The target is a bacterial PilT domain protein. The binder, a 118-residue nanobody, meets it at a site made of helices and neighboring loops.

Target sequence: MDVVVDTNVVVSGLLFKGLPGRIVSLWKQRDIIPYVTREIVDEYIRVLTYPKFQLSGLEIEYLVYQEILPYVEIVKPLTRVHVVHDDPADDMFLHCALAGQVKTIISGDKHLLDVQAYKSISILDPADFLQKFSG

Starting nanobody: EVQLQESGGGLVQAGGSLRLSCAASGSISSFLFMGWYRQAPGKQREVVAVISSNGITKYVDSVKGRFTISRDNAKNTVYLQMNSLKPEDTAVYYCNVRRSDDDFSKEWGKGTLVTVSS

Predicted structure:
Amino acid sequence: MDVVVDTNVVVSGLLFKGLPGRIVSLWKQRDIIPYVTREIVDEYIRVLTYPKFQLSGLEIEYLVYQEILPYVEIVKPLTRVHVVHDDPADDMFLHCALAGQVKTIISGDKHLLDVQAYKSISILDPADFLQKFSG
Amino acid sequence: EVQLQESGGGLVQAGGSLRLSCAASGSISSFLFMGWYRQAPGKQREVVAVISSNGITKYVDSVKGRFTISRDNAKNTVYLQMNSLKPEDTAVYYCNVRRSDDDFSKEWGKGTLVTVSS
Repeated sequence: MDVVVDTNVVVSGLLFKGLPGRIVSLWKQRDIIPYVTREIVDEYIRVLTYPKFQLSGLEIEYLVYQEILPYVEIVKPLTRVHVVHDDPADDMFLHCALAGQVKTIISGDKHLLDVQAYKSISILDPADFLQKFSG
Repeated sequence: EVQLQESGGGLVQAGGSLRLSCAASGSISSFLFMGWYRQAPGKQREVVAVISSNGITKYVDSVKGRFTISRDNAKNTVYLQMNSLKPEDTAVYYCNVRRSDDDFSKEWGKGTLVTVSS
């Protein structure tokens, strides 16, 4: 199943147990295929560098090259939309989903979740996604 | 709680070798990384080497080819083999562990001093 995963879910899933961690386990098992753009990968890296995570450069290098990049499909967006008005930076996930013809975005962000759906793209939190995927 | 105890530091001449050990007392039920860091006098603590839970190792450029991080799963012990030591390797060496079920904190040892004389 092809998905786009927002930054908060990816970072939480790499660093902590819980529902985001189960999402990361699914892509490592190749049961889901996360789609990214270069902008999204840059965002994942930028957030991993936040001081609160206390990650060294070597730990970030491991996460990016061993846990993310081997599993992702990289796409180039050709269409830009302005849907997430309260946080326009989150439009990058819709751009990715449109470019990859991905119908599911997994997000923990309220602004993106409040959109609920855009065209044929559904925006689900990790709990709702896992319930539908498992069940 | 996990307590970390480093050992194996000492005085060595340039070109020599030392092996550092870090034993964990307590349960490490899940971890993301174990690693070695060092702090030279008047400098910030810096990463030297990390090992992931699945055994992948990473090193800073200044120690690649000279230092080897390894782990004994049965003993909850991480090692740092330091070969071809240079005076600039002089520092207090600390081990740490990062667990996936903790709130961002790393567990640190008390450190072991390595002095490399020219």

Numbering runs sequentially along each chain, not by an antibody scheme. All structures and outcomes here are computed predictions, not measurements. Each round mutates the running best and is compared with it.

## Round 1

Q: Assume F104L is introduced in CDR3. Is binding predicted to drop?

A: No, it is predicted to stay level, so the running best is unchanged. Leucine keeps phenylalanine's contacts with target Phe16 and Phe53 but loses Lys52. A smaller hydrophobic side chain seems sufficient here.

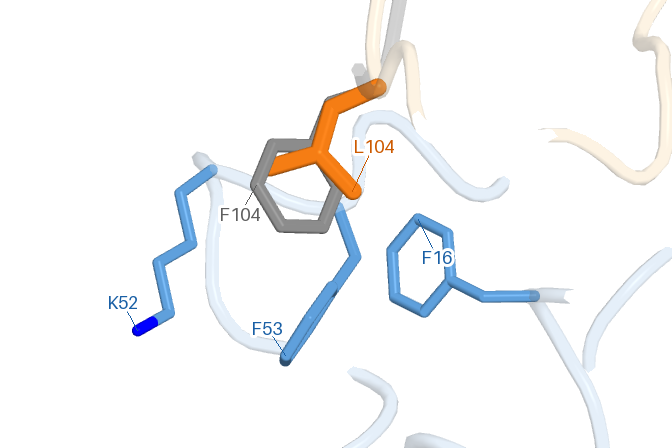
F104L beside target Phe16, Lys52 and Phe53, with the old side chain gray, the new one orange and target residues blue. In every panel, a dashed line is a polar contact in that particular model; a bond that most other predictions lack is treated as absent in the text.

## Round 2

Q: Would S100T in CDR3 hurt the binder's predicted grip?

A: No, it would improve it, and Thr100 is carried forward. Both serine and threonine only graze target Leu15, Phe16 and Lys17, so contacts do not explain the gain. Threonine's branch may steady the loop.

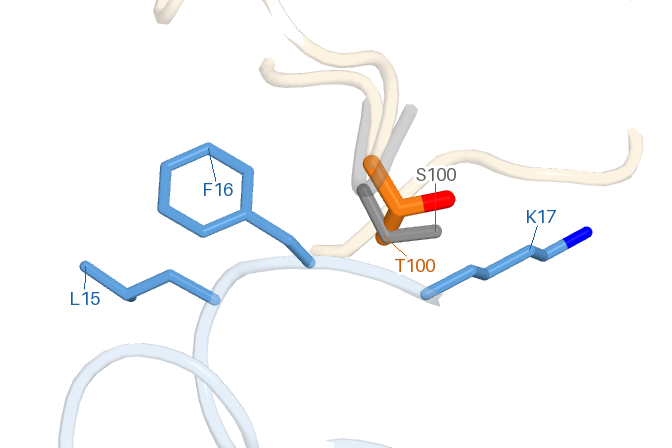
S100T near target Leu15, Phe16 and Lys17.

## Round 3

Q: Is the binder predicted to bind better or worse after N54D in CDR2 and D102R in CDR3?

A: Better, and both are kept. Asp54 retains asparagine's hydrogen bond to target Tyr62 and adds packing against it, despite the like charge of target Glu67 nearby. Arg102 brushes target Phe16, where aspartate had no lasting contact. Either mutation could be responsible.

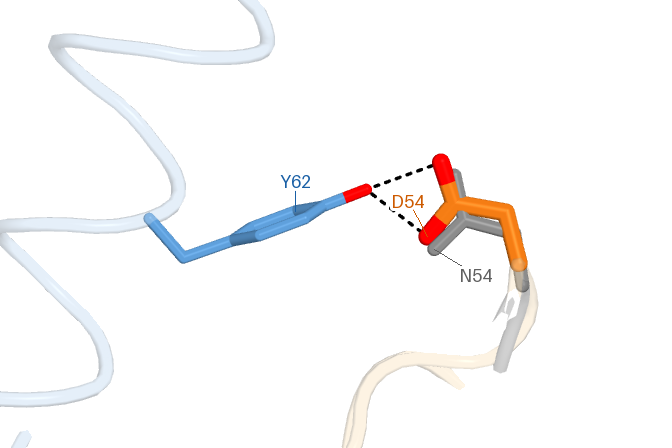
N54D beside target Tyr62.

## Round 4

Q: Assume F33M in CDR1 and S52G in CDR2 are introduced. Is binding predicted to drop?

A: Yes, sharply, and both are discarded. Met33 still meets target Glu59, Tyr62 and Leu63, but without phenylalanine's rigid ring. Gly52 gives up most of serine's contact with that tyrosine. Either change could loosen the fit against this helix.

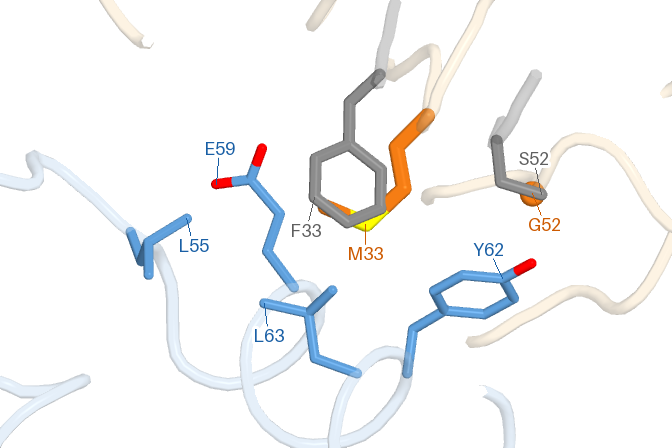
F33M and S52G with target Leu55, Glu59, Tyr62 and Leu63.

## Round 5

Q: Would S30N in CDR1 with R98K in CDR3 weaken predicted binding?

A: No, it would strengthen it greatly, and both join the running best. Asn30 loses serine's faint contact with target Lys17. Lys98 gives up arginine's hydrogen bond to the target's Phe53 backbone, keeps the one to Gln54, and forms a salt bridge with Glu59.

Binder Tyr37 also gains a hydrogen bond to target Glu59, and binder Lys58 a salt bridge with target Glu61. Lysine's fit to the acidic Glu59 is a plausible cause, though R98K is not tested alone.

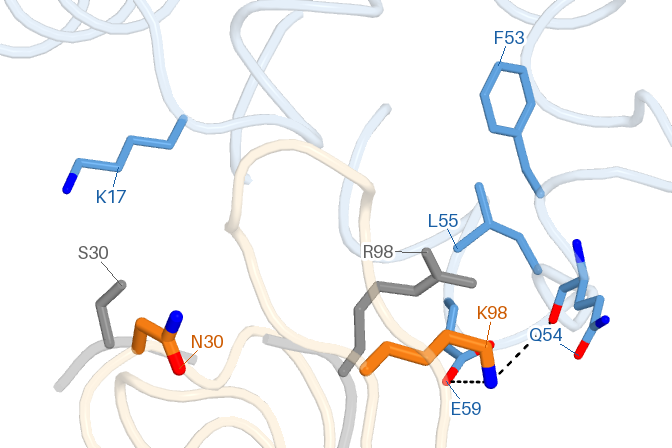
R98K and S30N with target Lys17, Phe53, Gln54, Leu55 and Glu59.

## Round 6

Q: Is predicted binding better or worse after I56F and Y59I in CDR2?

A: Neither, it should be similar, and the pair is not kept. Phe56 adds target Gln66 to isoleucine's contact with Tyr62, while binder position 59 skims target Leu58 either way. Binder Lys58 and Val60 lose some packing, perhaps offsetting the larger ring.

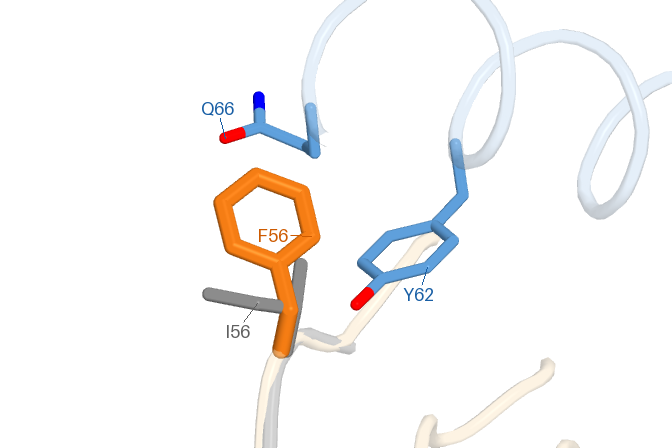
I56F beside target Tyr62 and Gln66.

## Round 7

Q: Assume K58P in CDR2 and T100L in CDR3 are introduced. Is binding predicted to fall?

A: No, it is predicted to hold, and the running best stands. Pro58 keeps lysine's contact with target Leu58 but loses Tyr62 and the Glu61 salt bridge. Leu100 extends threonine's packing from target Leu15 to Phe16. The effects may cancel, or both may be small.

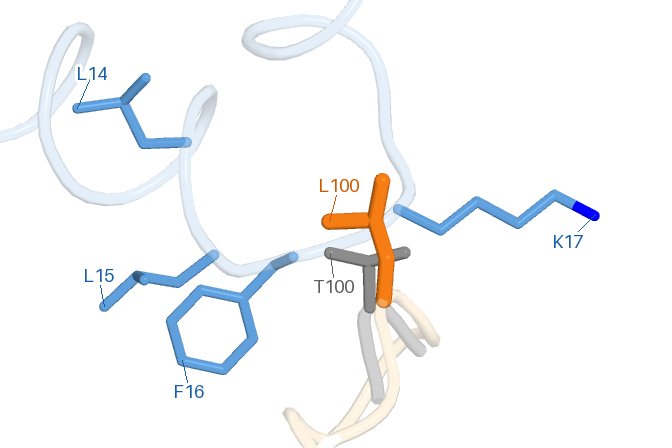
T100L with target Leu14, Leu15, Phe16 and Lys17.

## Round 8

Q: Would D54F in CDR2 with D101Y in CDR3 hurt the predicted grip?

A: Yes, badly, and both are dropped. Phe54 cannot make aspartate's hydrogen bond to target Tyr62 and hardly reaches it. Tyr101 loses the backbone hydrogen bond to target Lys17 and only grazes Leu15 and Phe16. The rings seem to replace polar anchors with little useful packing.

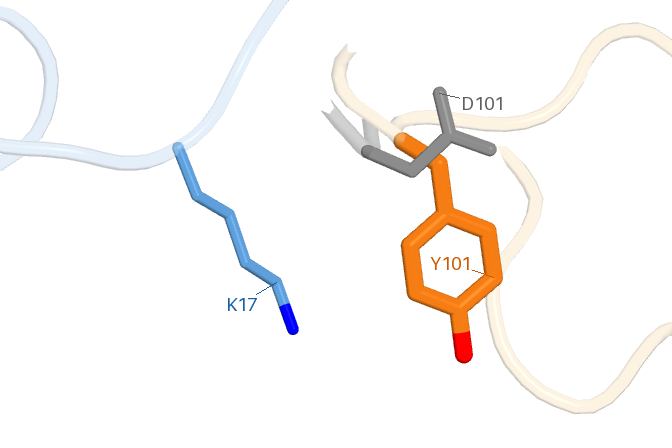
D101Y near target Lys17.

## Round 9

Q: Is the binder expected to bind better or worse after I56Q in CDR2?

A: Neither, so Ile56 stays. Glutamine keeps the contact with target Tyr62 and adds a hydrogen bond to Gln66. As in round 6, reaching that residue brings no clear benefit, perhaps because water competes for it.

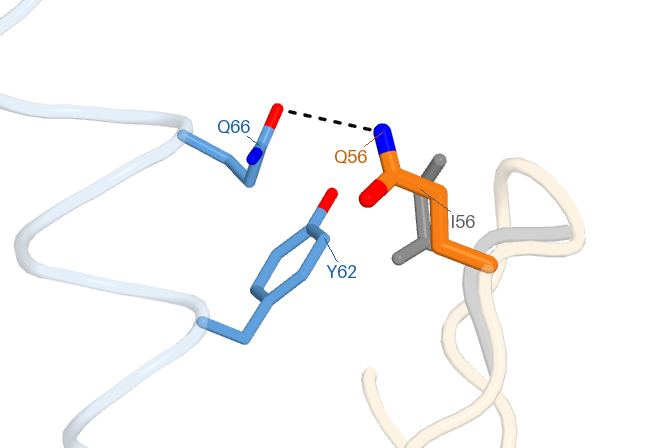
I56Q beside target Tyr62 and Gln66.

## Round 10

Q: Assume R99K is introduced in CDR3. Is binding predicted to drop?

A: Yes, and Arg99 stays. Both side chains scarcely touch target Leu15, so the effect is probably indirect. Among other shifts, binder Tyr37 loses its hydrogen bond to target Glu59, and binder Lys58 its salt bridge. Positive charge alone apparently cannot replace arginine.

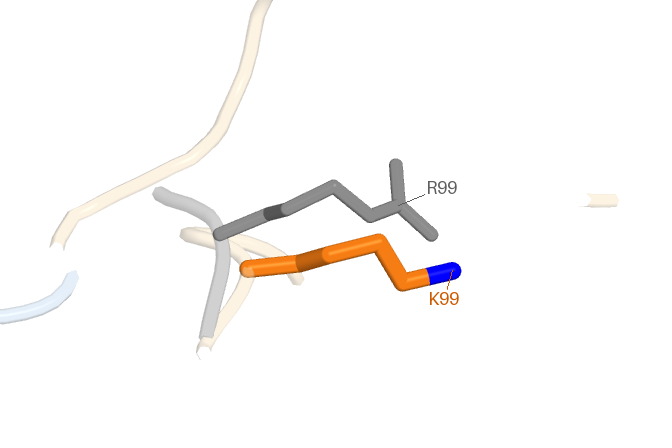
R99K, with no target residue close enough to be drawn.

## Round 11

Q: Would R99E at the same position weaken predicted binding?

A: Yes, severely, and it is rejected. Glutamate loses arginine's light touch on target Leu15. Binder Asp101 also loses its backbone bond to target Lys17, and binder Phe104 its contact with target Leu15. Arginine may hold CDR3 in shape, with charge reversal more disruptive than lysine.

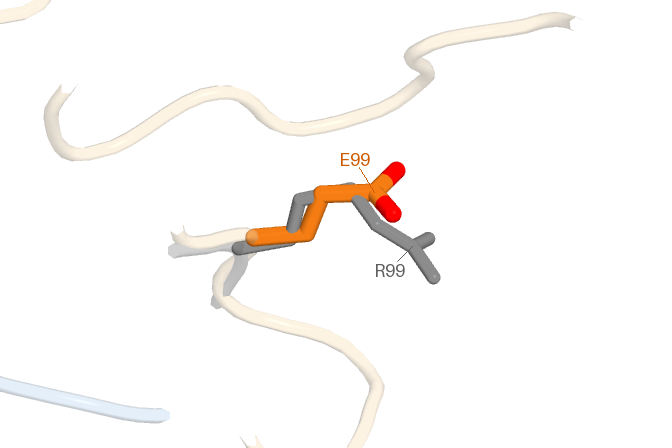
R99E, with no target residue near enough to show.

## Round 12

Q: Is predicted binding better or worse after L32V in CDR1 and K58N in CDR2?

A: Worse, so neither is kept. The shorter Val32 loses leucine's light contacts with target Leu14, Leu15 and Leu63. Asn58 trades the salt bridge with target Glu61 for a hydrogen bond and leaves Tyr62. Round 7 tolerates losing that bridge, which casts some suspicion on L32V.

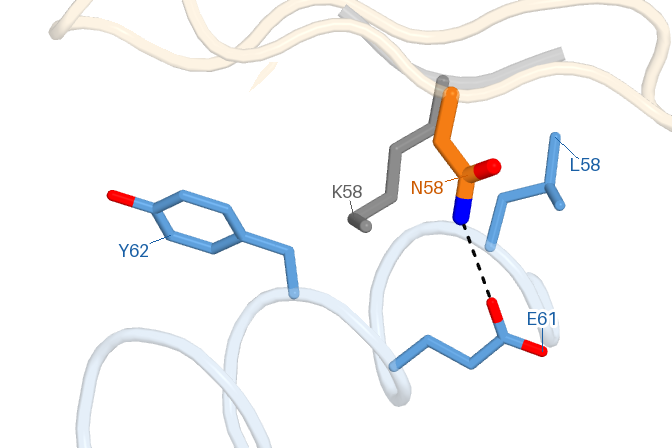
K58N with target Leu58, Glu61 and Tyr62.

## Round 13

Q: Assume V50D in CDR2 and D101T in CDR3 are introduced. Is binding predicted to decline?

A: Yes, steeply, and both are discarded. Val50 rests against target Leu58 and Glu59, whereas Asp50 hydrogen-bonds to Ser56 and puts a negative charge near that glutamate. The binder shifts position, and Thr101 meets target Tyr62 and Leu63 instead of bonding to Lys17. Repulsion and lost hydrophobic packing may contribute, but the two mutations cannot be separated.

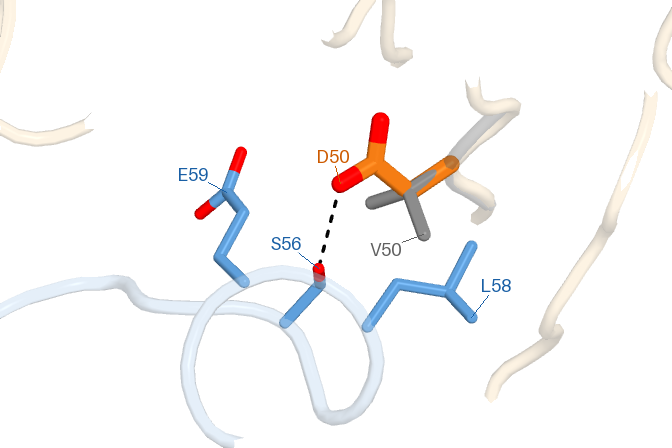
V50D with target Ser56, Leu58 and Glu59, the old binder laid onto the new pose.

## Round 14

Q: Would S52F in CDR2 hurt the predicted grip?

A: Yes, greatly, so Ser52 remains. Phenylalanine adds target Glu59 to serine's contact with Tyr62, but binder Phe33 loses its hold on target Tyr62 and Leu63. The new ring appears to crowd out a better-placed one.

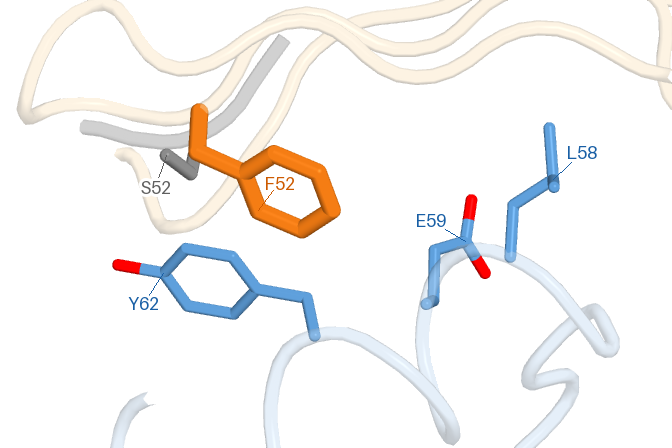
S52F with target Leu58, Glu59 and Tyr62.

## Round 15

Q: Is the binder expected to bind better or worse after F31V in CDR1 and K58G in CDR2?

A: Neither, and the running best stands. Binder position 31 makes no lasting target contact either way. Gly58 sheds lysine's contacts with target Glu61 and Tyr62 and only brushes Leu58, again suggesting that its salt bridge is dispensable.

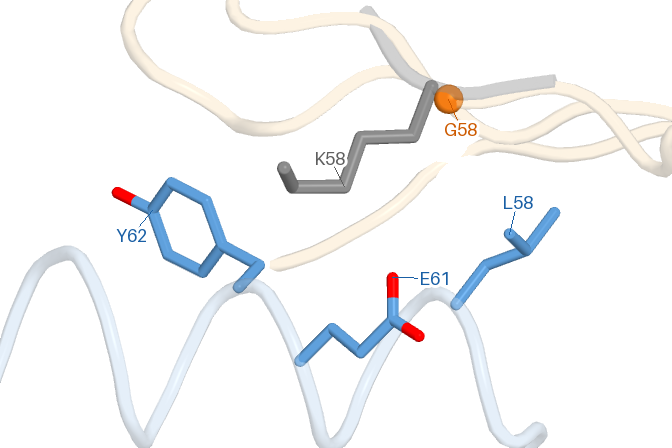
K58G with target Leu58, Glu61 and Tyr62.

## Round 16

Q: Assume K98R and T100S are introduced in CDR3. Is binding predicted to drop?

A: Yes, by a wide margin, and these reversions are rejected. Arg98 bonds to the target's Phe53 backbone instead of Gln54 and loses the Glu59 salt bridge, while Ser100 loosens the contact with target Leu15. Binder Tyr37 also loses its bond to Glu59. Binder Lys106 picks up a salt bridge to that glutamate, apparently without compensating.

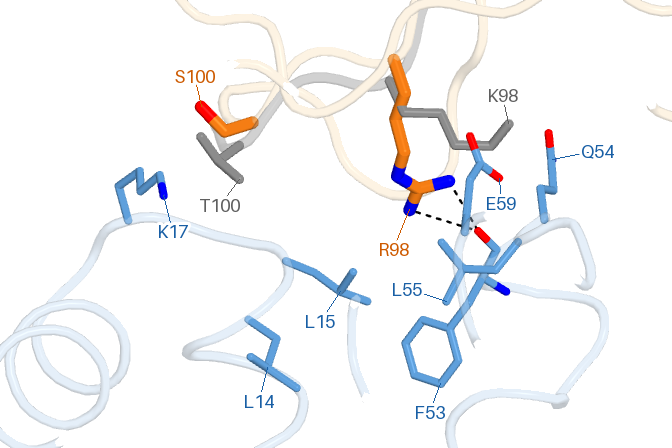
K98R and T100S with target Leu14, Leu15, Lys17, Phe53, Gln54, Leu55 and Glu59.

## The resulting design

The best design comes from round 5 and carries S30N, N54D, R98K, S100T and D102R. It is predicted to bind far better than the start, with a confidently modelled interface.

Final sequence: EVQLQESGGGLVQAGGSLRLSCAASGSISNFLFMGWYRQAPGKQREVVAVISSDGITKYVDSVKGRFTISRDNAKNTVYLQMNSLKPEDTAVYYCNVKRTDRDFSKEWGKGTLVTVSS

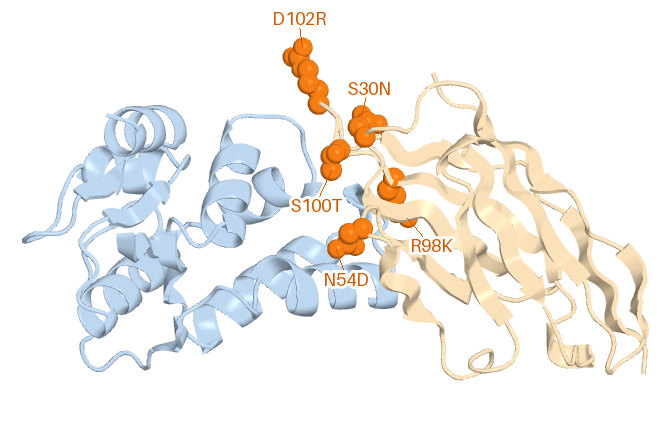
The final complex, with the target pale blue, the binder pale orange and side chains that differ from the start as orange spheres.

## What this target wants

The predictions favor a close fit along the target helix bearing Leu58, Glu59, Tyr62 and Leu63. The binder supplies aromatic Phe33, hydrophobic Val47 and Val50, small Ser52 and hydrogen-bonding Asp54, while its Lys98 and Tyr37 pair with the acidic Glu59.

Around target Leu15, Phe16, Lys17 and Phe53, they favor a hydrophobic residue at binder position 104, threonine over serine at 100, and Asp101 with its backbone bond. Arg99 is worth keeping despite its minimal contact. Binder positions 31, 56, 58 and 59 look more forgiving.

The predictions argue against bulk at binder position 52 and against lysine or glutamate at 99. On the weaker evidence of paired mutations, they also disfavor an acid at 50, rings at 54 and 101, arginine at 98, and trimming the side chains at 32, 33 or 52.